# A minibinder against a bacterial DUF5615 domain-containing protein

The surface covered by this binder combined short helical stretches with neighbouring loops, presenting aromatic rings, prolines, charged side chains and exposed backbone. It belonged to a bacterial DUF5615 domain-containing protein, and the 90-residue binder met it mainly with two helices.

Target sequence: MRVLFDQGTPAPLRHALIGHSVETAFELGWGTLQNGALIAAAEAEGFEVFVTTDKNLKYQQNLAGRRLAVVVLSTTSWPRIRAVTAKVLEAVESAHPGSFIEVSVE

Starting binder: QMTFRELFDDMLEIIRTFRRRNGRSRNRRENRALKRYLLQQFNKFFDDDEDDDDDDESRRRRRLRRMLMDAIEVSEDEDVIEDILALFAQ

Backbone model:
Amino acid sequence: MRVLFDQGTPAPLRHALIGHSVETAFELGWGTLQNGALIAAAEAEGFEVFVTTDKNLKYQQNLAGRRLAVVVLSTTSWPRIRAVTAKVLEAVESAHPGSFIEVSVE
Amino acid sequence: QMTFRELFDDMLEIIRTFRRRNGRSRNRRENRALKRYLLQQFNKFFDDDEDDDDDDESRRRRRLRRMLMDAIEVSEDEDVIEDILALFAQ
């Protein structure tokens, strides 16, 4: 699947997503886009999964009916996320259009 | 060990992608955005909420973090930042 990381998601996580195409918002020139604009750009470019650390996204954005799935990490800490990369991979692989999946870290 | 070398390699790849997107432009705004992004990534990498240990490895990590972040912060362009990261990735 095509996976997008927001600015808050640790970049090294992409090495755990074996079999998926990962790009960061920064690499695409989207580093200043806020959540609504970022999600819209991701859908327009054909991204399938959006990985973020913004736990409030569920309350900010209407994800029902969107083609984009969202995976939320509960921390920005790479050492903590590194301990659960298998969980993140499972969340990405189980994602469907409009899914909202929270990965609890620690 | 998922290590300083792996982090530095990731950051070098991000710089290379930045160049492909922008060419060899040295736009000050884009260079500041790159610098900010790299510093944020290093902060996440060194962010260890579990442990305030005072052993030799913890002290070396803190010293390395400080040296690296100070060097990046004073750098004025991406070529200098890339050189710093390449040295640390060896």

Nothing here was measured: the structures were computed, and each mutation's effect was inferred from a prediction of the interface. Every variant was built from and compared with the working design, the best found up to that point.

## The first helix and the edges of the site

The first variant put asparagine in place of Glu13, a first-helix residue with no lasting target contact. The predicted verdict on binding was favorable, and Asn13 entered the working design. It made no lasting contact either, but the binder's Met2 now reached the target's Pro12, and its Phe18 reached the target's Glu27 and Gly29. Any benefit was probably indirect.

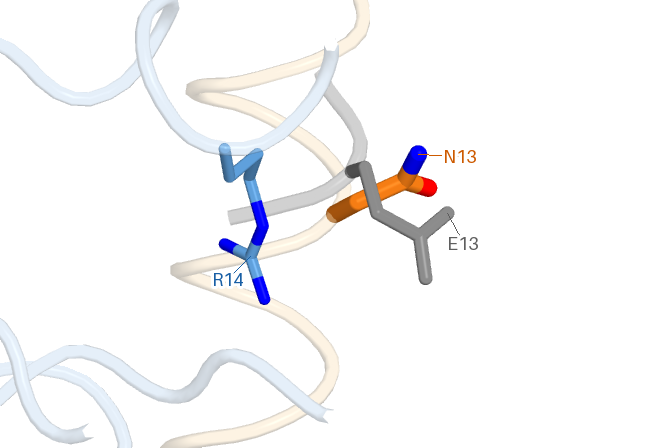
Asparagine in place of Glu13 near the target's Arg14, with the old side chain gray, the new orange and target residues blue. Throughout, dashed lines are the polar contacts of just the one model drawn; some don't hold up in repeat predictions, and the text doesn't count them.

Next came serine in place of Ile14, which lay against the target's Phe26 and Glu27. Predicted binding got far worse, and the binder could not be placed reliably. Small, polar serine probably could not supply the hydrocarbon surface that suits an aromatic neighbour.

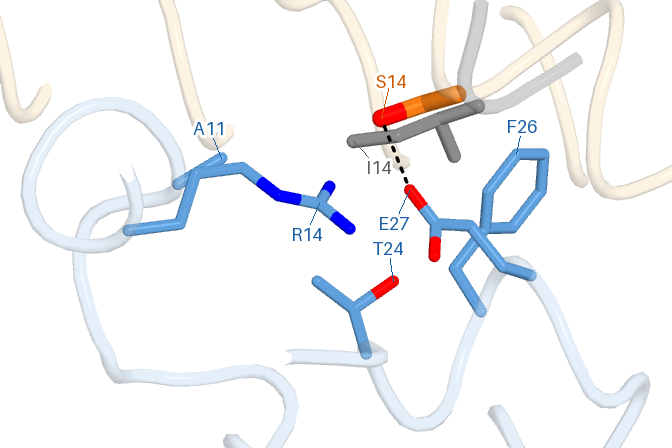
Serine in place of Ile14, with the target's Phe26 and Glu27.

Asparagine in place of Asp49 removed a second-helix charge that only grazed the target's Pro79. The outcome was no real change in predicted binding. Asn49 formed no persistent contact, suggesting a position outside the interface proper.

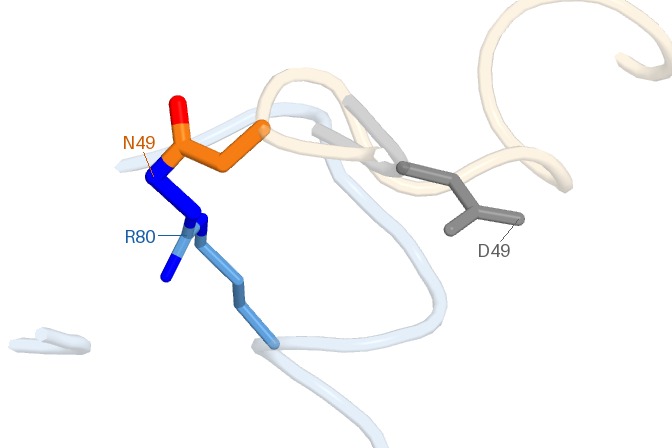
Asparagine in place of Asp49 near the target's Arg80, with the old binder overlaid on the new pose.

Serine in place of Gln1 shortened the N-terminal residue, which rested against the target's Arg82. The computed verdict was neutral, and Gln1 stayed. Serine only brushed that arginine, so the contact seemed to contribute little.

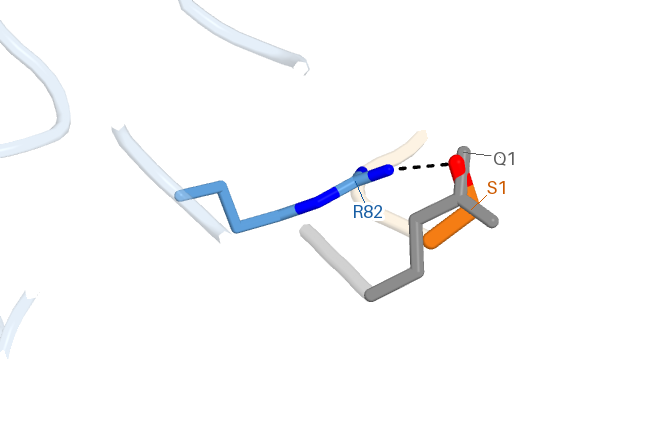
Serine in place of Gln1, with the target's Arg82.

With leucine in place of Met2, a first-helix residue touching the target's Pro12, predicted binding stayed about where it was. Leucine reached the target's Pro12 and Trp78, while the binder's Asp47 gained a hydrogen bond to the target's Ser77 and contact with its Pro79. Either nonpolar side chain apparently served.

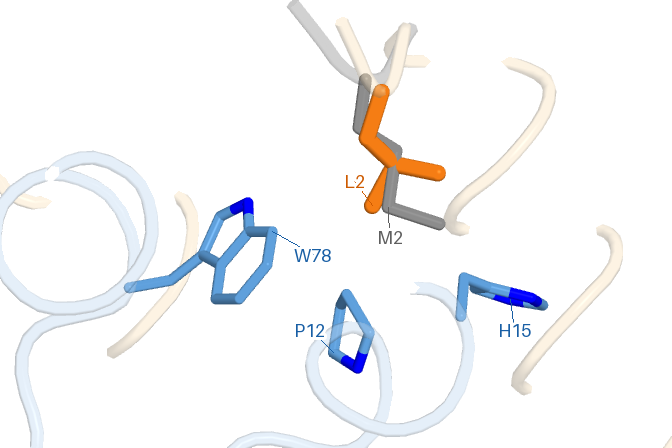
Leucine in place of Met2, with the target's Pro12, His15 and Trp78.

Lysine in place of Ile14 changed the residue lying against the target's Phe26 and Glu27 again. The outcome was a large predicted loss of binding, with no dependable bound arrangement. Although lysine might have paired with the glutamate, burying its charge beside the ring was plausibly too costly.

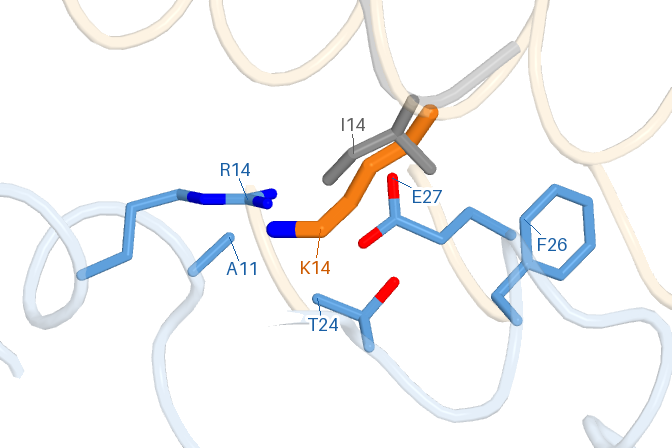
Lysine in place of Ile14, overlaid on the earlier pose, with the target's Phe26 and Glu27.

## The second helix and the N-terminus

Glutamate in place of Tyr37 removed a second-helix ring that contacted the target's Gln7 and Phe26. The predicted verdict was strongly unfavorable, and the binder's position became uncertain. A broad packing surface had given way to a carboxylate, which probably resisted being shielded from water.

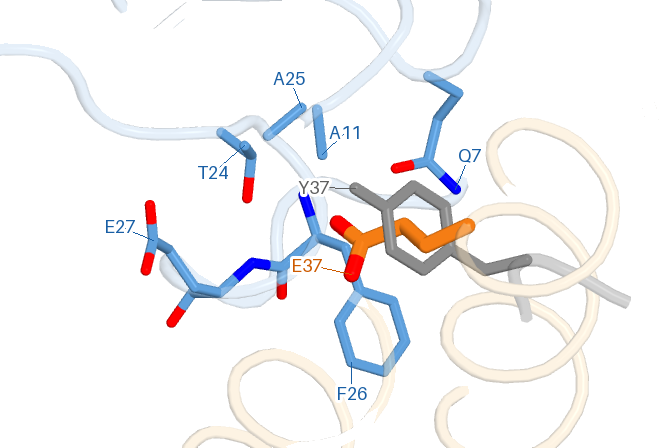
Glutamate in place of Tyr37, overlaid on the earlier pose, with the target's Gln7 and Phe26.

Tyrosine in place of Gln41 removed an amide that hydrogen-bonded to the target's backbone at Gln7, Thr9 and Ala11 and touched its Pro10 and Ala11. Modelled binding got far worse, and no trustworthy pose emerged. Glutamine can both donate and accept hydrogen bonds, and a bulky ring probably could not reproduce its fit along this backbone.

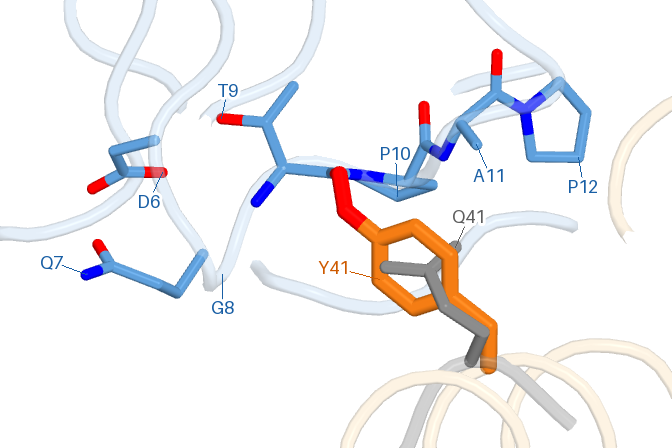
Tyrosine in place of Gln41, with the target's Gln7, Thr9, Pro10 and Ala11.

Glutamate in place of Gln1 introduced negative charge where glutamine touched the target's Arg82. The outcome was essentially no change in predicted binding. No stable contact formed despite the opposite charges, perhaps because the chain end was mobile.

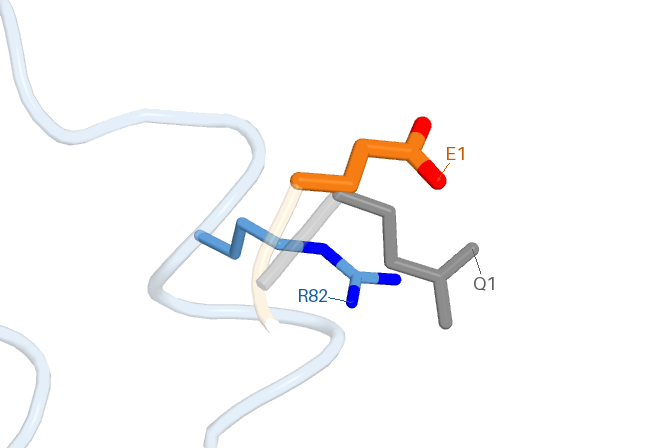
Glutamate in place of Gln1, with the target's Arg82.

Methionine in place of Lys44 altered a residue that touched the target's Gly8 and Thr76 and shared a backbone hydrogen bond with its Trp78. The computed verdict was favorable, and Met44 was carried forward. It kept those interactions and added the target's Thr9 and Pro10. A long, flexible, uncharged side chain probably settled against this loop more easily than one ending in a charge.

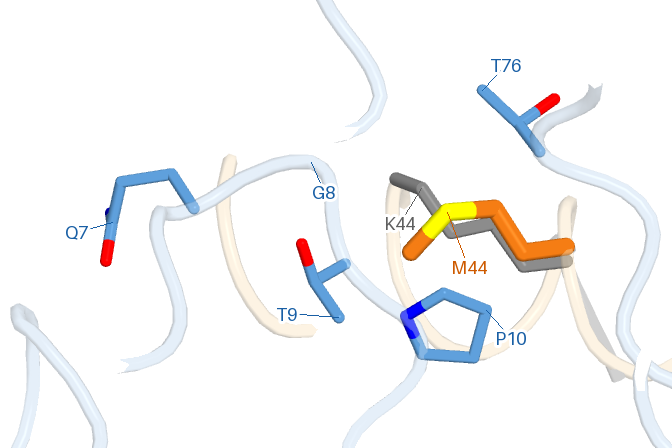
Methionine in place of Lys44, with the target's Gly8, Thr9, Pro10 and Thr76.

## The middle of the first helix

With leucine in place of Ile14, the binder's neighbour of the target's Phe26 and Glu27, predicted binding got worse. Leucine still touched Glu27 but lost Phe26, while the binder's Leu7 gained the target's Pro12. Since these side chains are isomers, shape seemed to matter as well as nonpolar character.

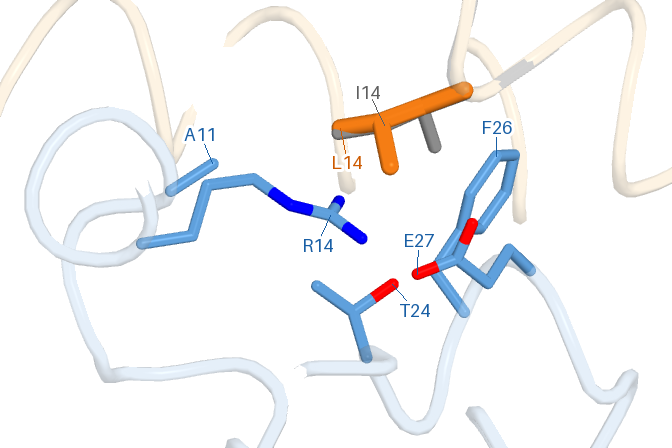
Leucine in place of Ile14, with the target's Phe26 and Glu27.

Tyrosine in place of Asp10 removed a hydrogen bond and close contact with the target's His15. The outcome was a predicted loss of binding. Tyrosine instead touched the target's Ala11 and Pro12, hydrogen-bonding to the Ala11 backbone. The binder's Asp47 gained a salt bridge to the target's Arg80, but its Met2 left the target's Pro12, its Arg21 lost a salt bridge to the target's Glu23, and its Asn22 lost a hydrogen bond to the target's Glu27 backbone. The ring may have nudged the whole helix.

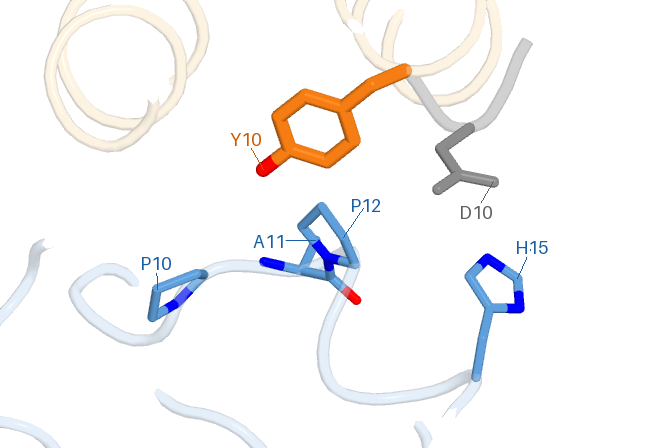
Tyrosine in place of Asp10, with the target's Ala11, Pro12 and His15.

## Along the second helix

One variant combined leucine in place of Asn31, tryptophan in place of Tyr37 and asparagine in place of Met44. Asn31 had no regular partner, Tyr37 touched the target's Gln7 and Phe26, and Met44 met its Gly8, Thr9, Pro10, Thr76 and Trp78. The predicted verdict was strongly unfavorable. Leu31 remained unengaged, and Trp37 added the target's Ala11. Asn44 hydrogen-bonded to the target's Thr76 backbone but gave up its Gly8, Thr9 and Pro10, and the binder's Asn22 bond disappeared. Lost packing may have contributed, though no single mutation could be blamed.

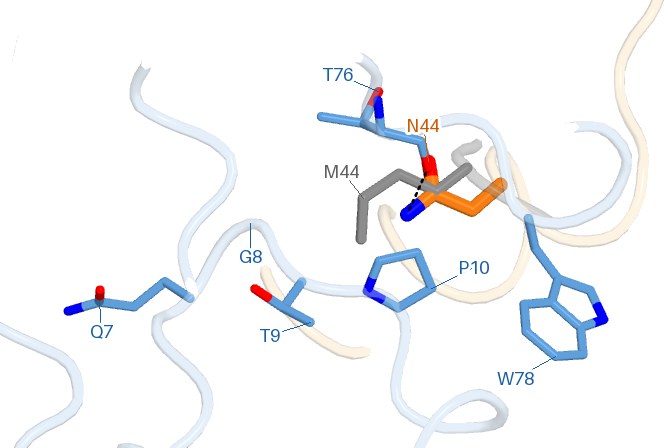
Asparagine in place of Met44, with the target's Gly8, Thr9, Pro10, Thr76 and Trp78.

With alanine in place of Leu34, which leaned on the target's Phe26, predicted binding hardly moved. Alanine still reached the ring, although the binder's Asn22 lost its hydrogen bond. Bulk seemed dispensable here.

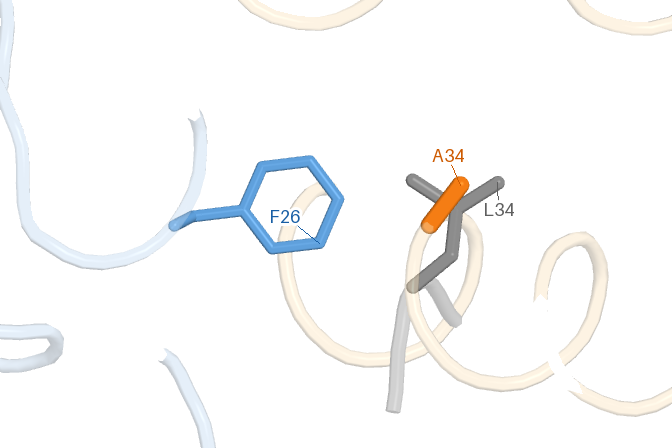
Alanine in place of Leu34, with the target's Phe26.

Glutamine in place of Tyr37 put a neutral amide where the ring met the target's Gln7 and Phe26. The outcome was a loss in computed binding. Glutamine kept both partners, but the binder's Asp10 moved from the target's His15 to its Pro12. That proline also exchanged the binder's Met2 for Phe45, and the binder's Glu6 formed a salt bridge with the target's Arg82. Tyrosine's shape may have helped seat both helices.

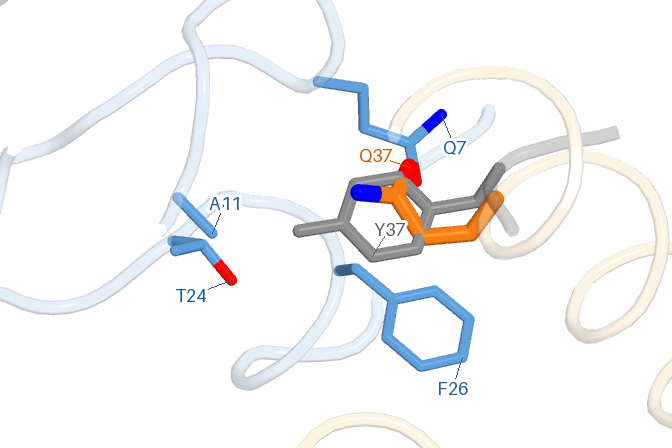
Glutamine in place of Tyr37, with the target's Gln7 and Phe26.

Lysine in place of Gln40 lengthened a residue that only skimmed the target's Gln7 and Gly8. The predicted verdict was neutral. Lysine skimmed the same residues, apparently finding no use for its charge, and the binder's Asn22 bond again vanished.

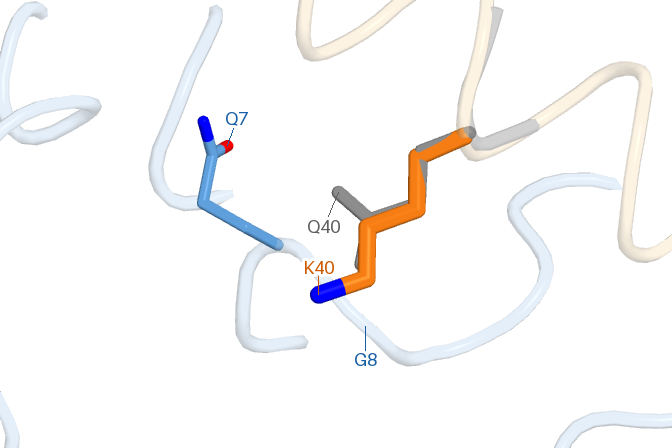
Lysine in place of Gln40, with the target's Gln7 and Gly8.

## The binder's loops and the rim of the interface

Serine in place of Gln1, still touching the target's Arg82, was tried again with Met44 now present. Predicted binding got better, and Ser1 joined the working design. Serine held no lasting contact, so the contacts explained neither the gain nor why the same mutation had earlier been neutral.

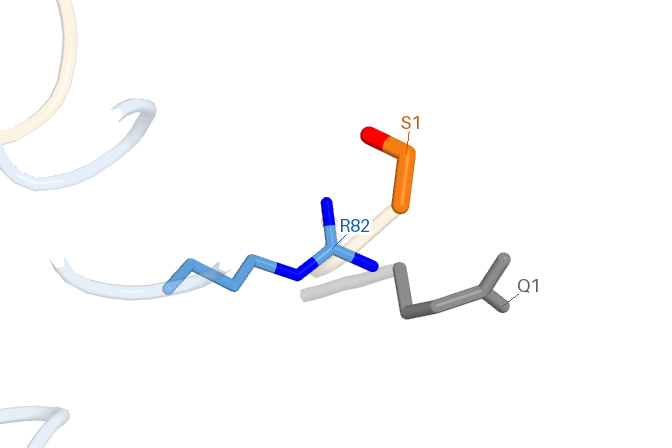
Serine in place of Gln1, with the target's Arg82.

Methionine in place of Ser25 changed a residue in the loop between the helices that had no regular target partner. The outcome was no appreciable change in predicted binding. Methionine reached the target's Phe26, but this extra contact apparently added little.

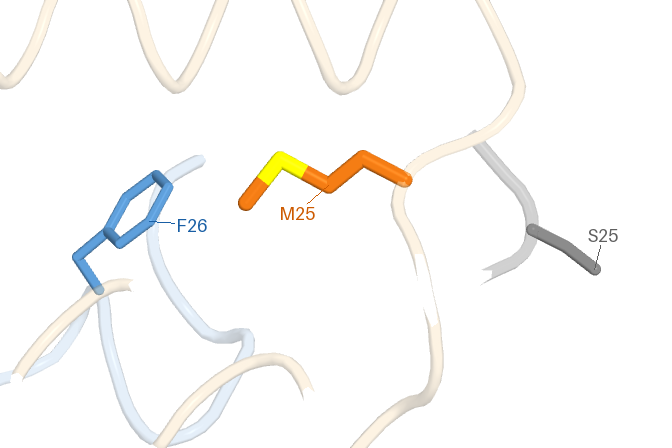
Methionine in place of Ser25 near the target's Phe26, with the old binder overlaid on the new pose.

Another variant combined phenylalanine in place of Leu7, proline in place of Arg26 and arginine in place of Gln40. Leu7 touched the target's Pro12, Arg26 had no consistent partner, and Gln40 skimmed the target's Gln7 and Gly8. The predicted verdict was favorable, and all three were kept. Phe7 lay against the target's Pro12, Pro26 against its Phe26, and Arg40 against its Gly8. The binder's Arg21 gained packing with the target's Glu23, while Tyr37 lost the target's Phe26. Aromatic rings often pair well with prolines, which may have helped, but the credit could not be divided.

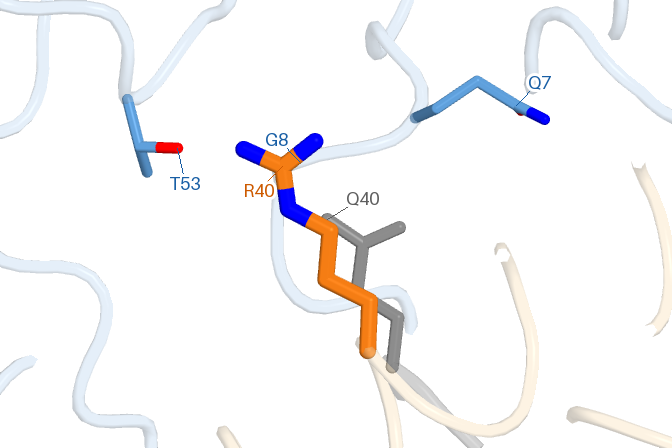
Arginine in place of Gln40, with the target's Gln7 and Gly8.

## What this surface asks of a binder

That variant was the best overall, with a confidently modelled interface and far better predicted binding than the start. It carried Ser1, Phe7, Asn13, Pro26, Arg40 and Met44.

Final binder: SMTFREFFDDMLNIIRTFRRRNGRSPNRRENRALKRYLLRQFNMFFDDDEDDDDDDESRRRRRLRRMLMDAIEVSEDEDVIEDILALFAQ

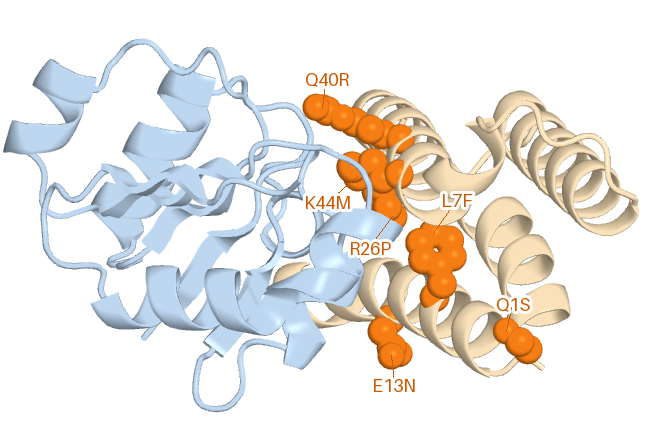
The final complex, with the target pale blue, the binder pale orange and side chains differing from the start as orange spheres.

On the binder's first helix, the predictions favored nonpolar, branched Ile14 against the target's Phe26 and Glu27, and small, hydrogen-bonding Asp10 at its His15. On the second, they favored aromatic Tyr37 beside the target's Gln7, the Gln41 amide along its Thr9 to Ala11 backbone, and long, uncharged Met44 across its Gly8, Pro10 and Thr76. Phe7, Pro26 and Arg40 were supported only as a set, Asn13 and Ser1 helped for unclear reasons, and binder positions 2, 25, 34 and 49 tolerated the replacements tried.

The predictions argued against polar, charged or differently branched side chains at binder position 14, glutamate or glutamine at 37, and tyrosine at 10 or 41. They favored preserving the close fit at these positions over simply adding contacts around the rim.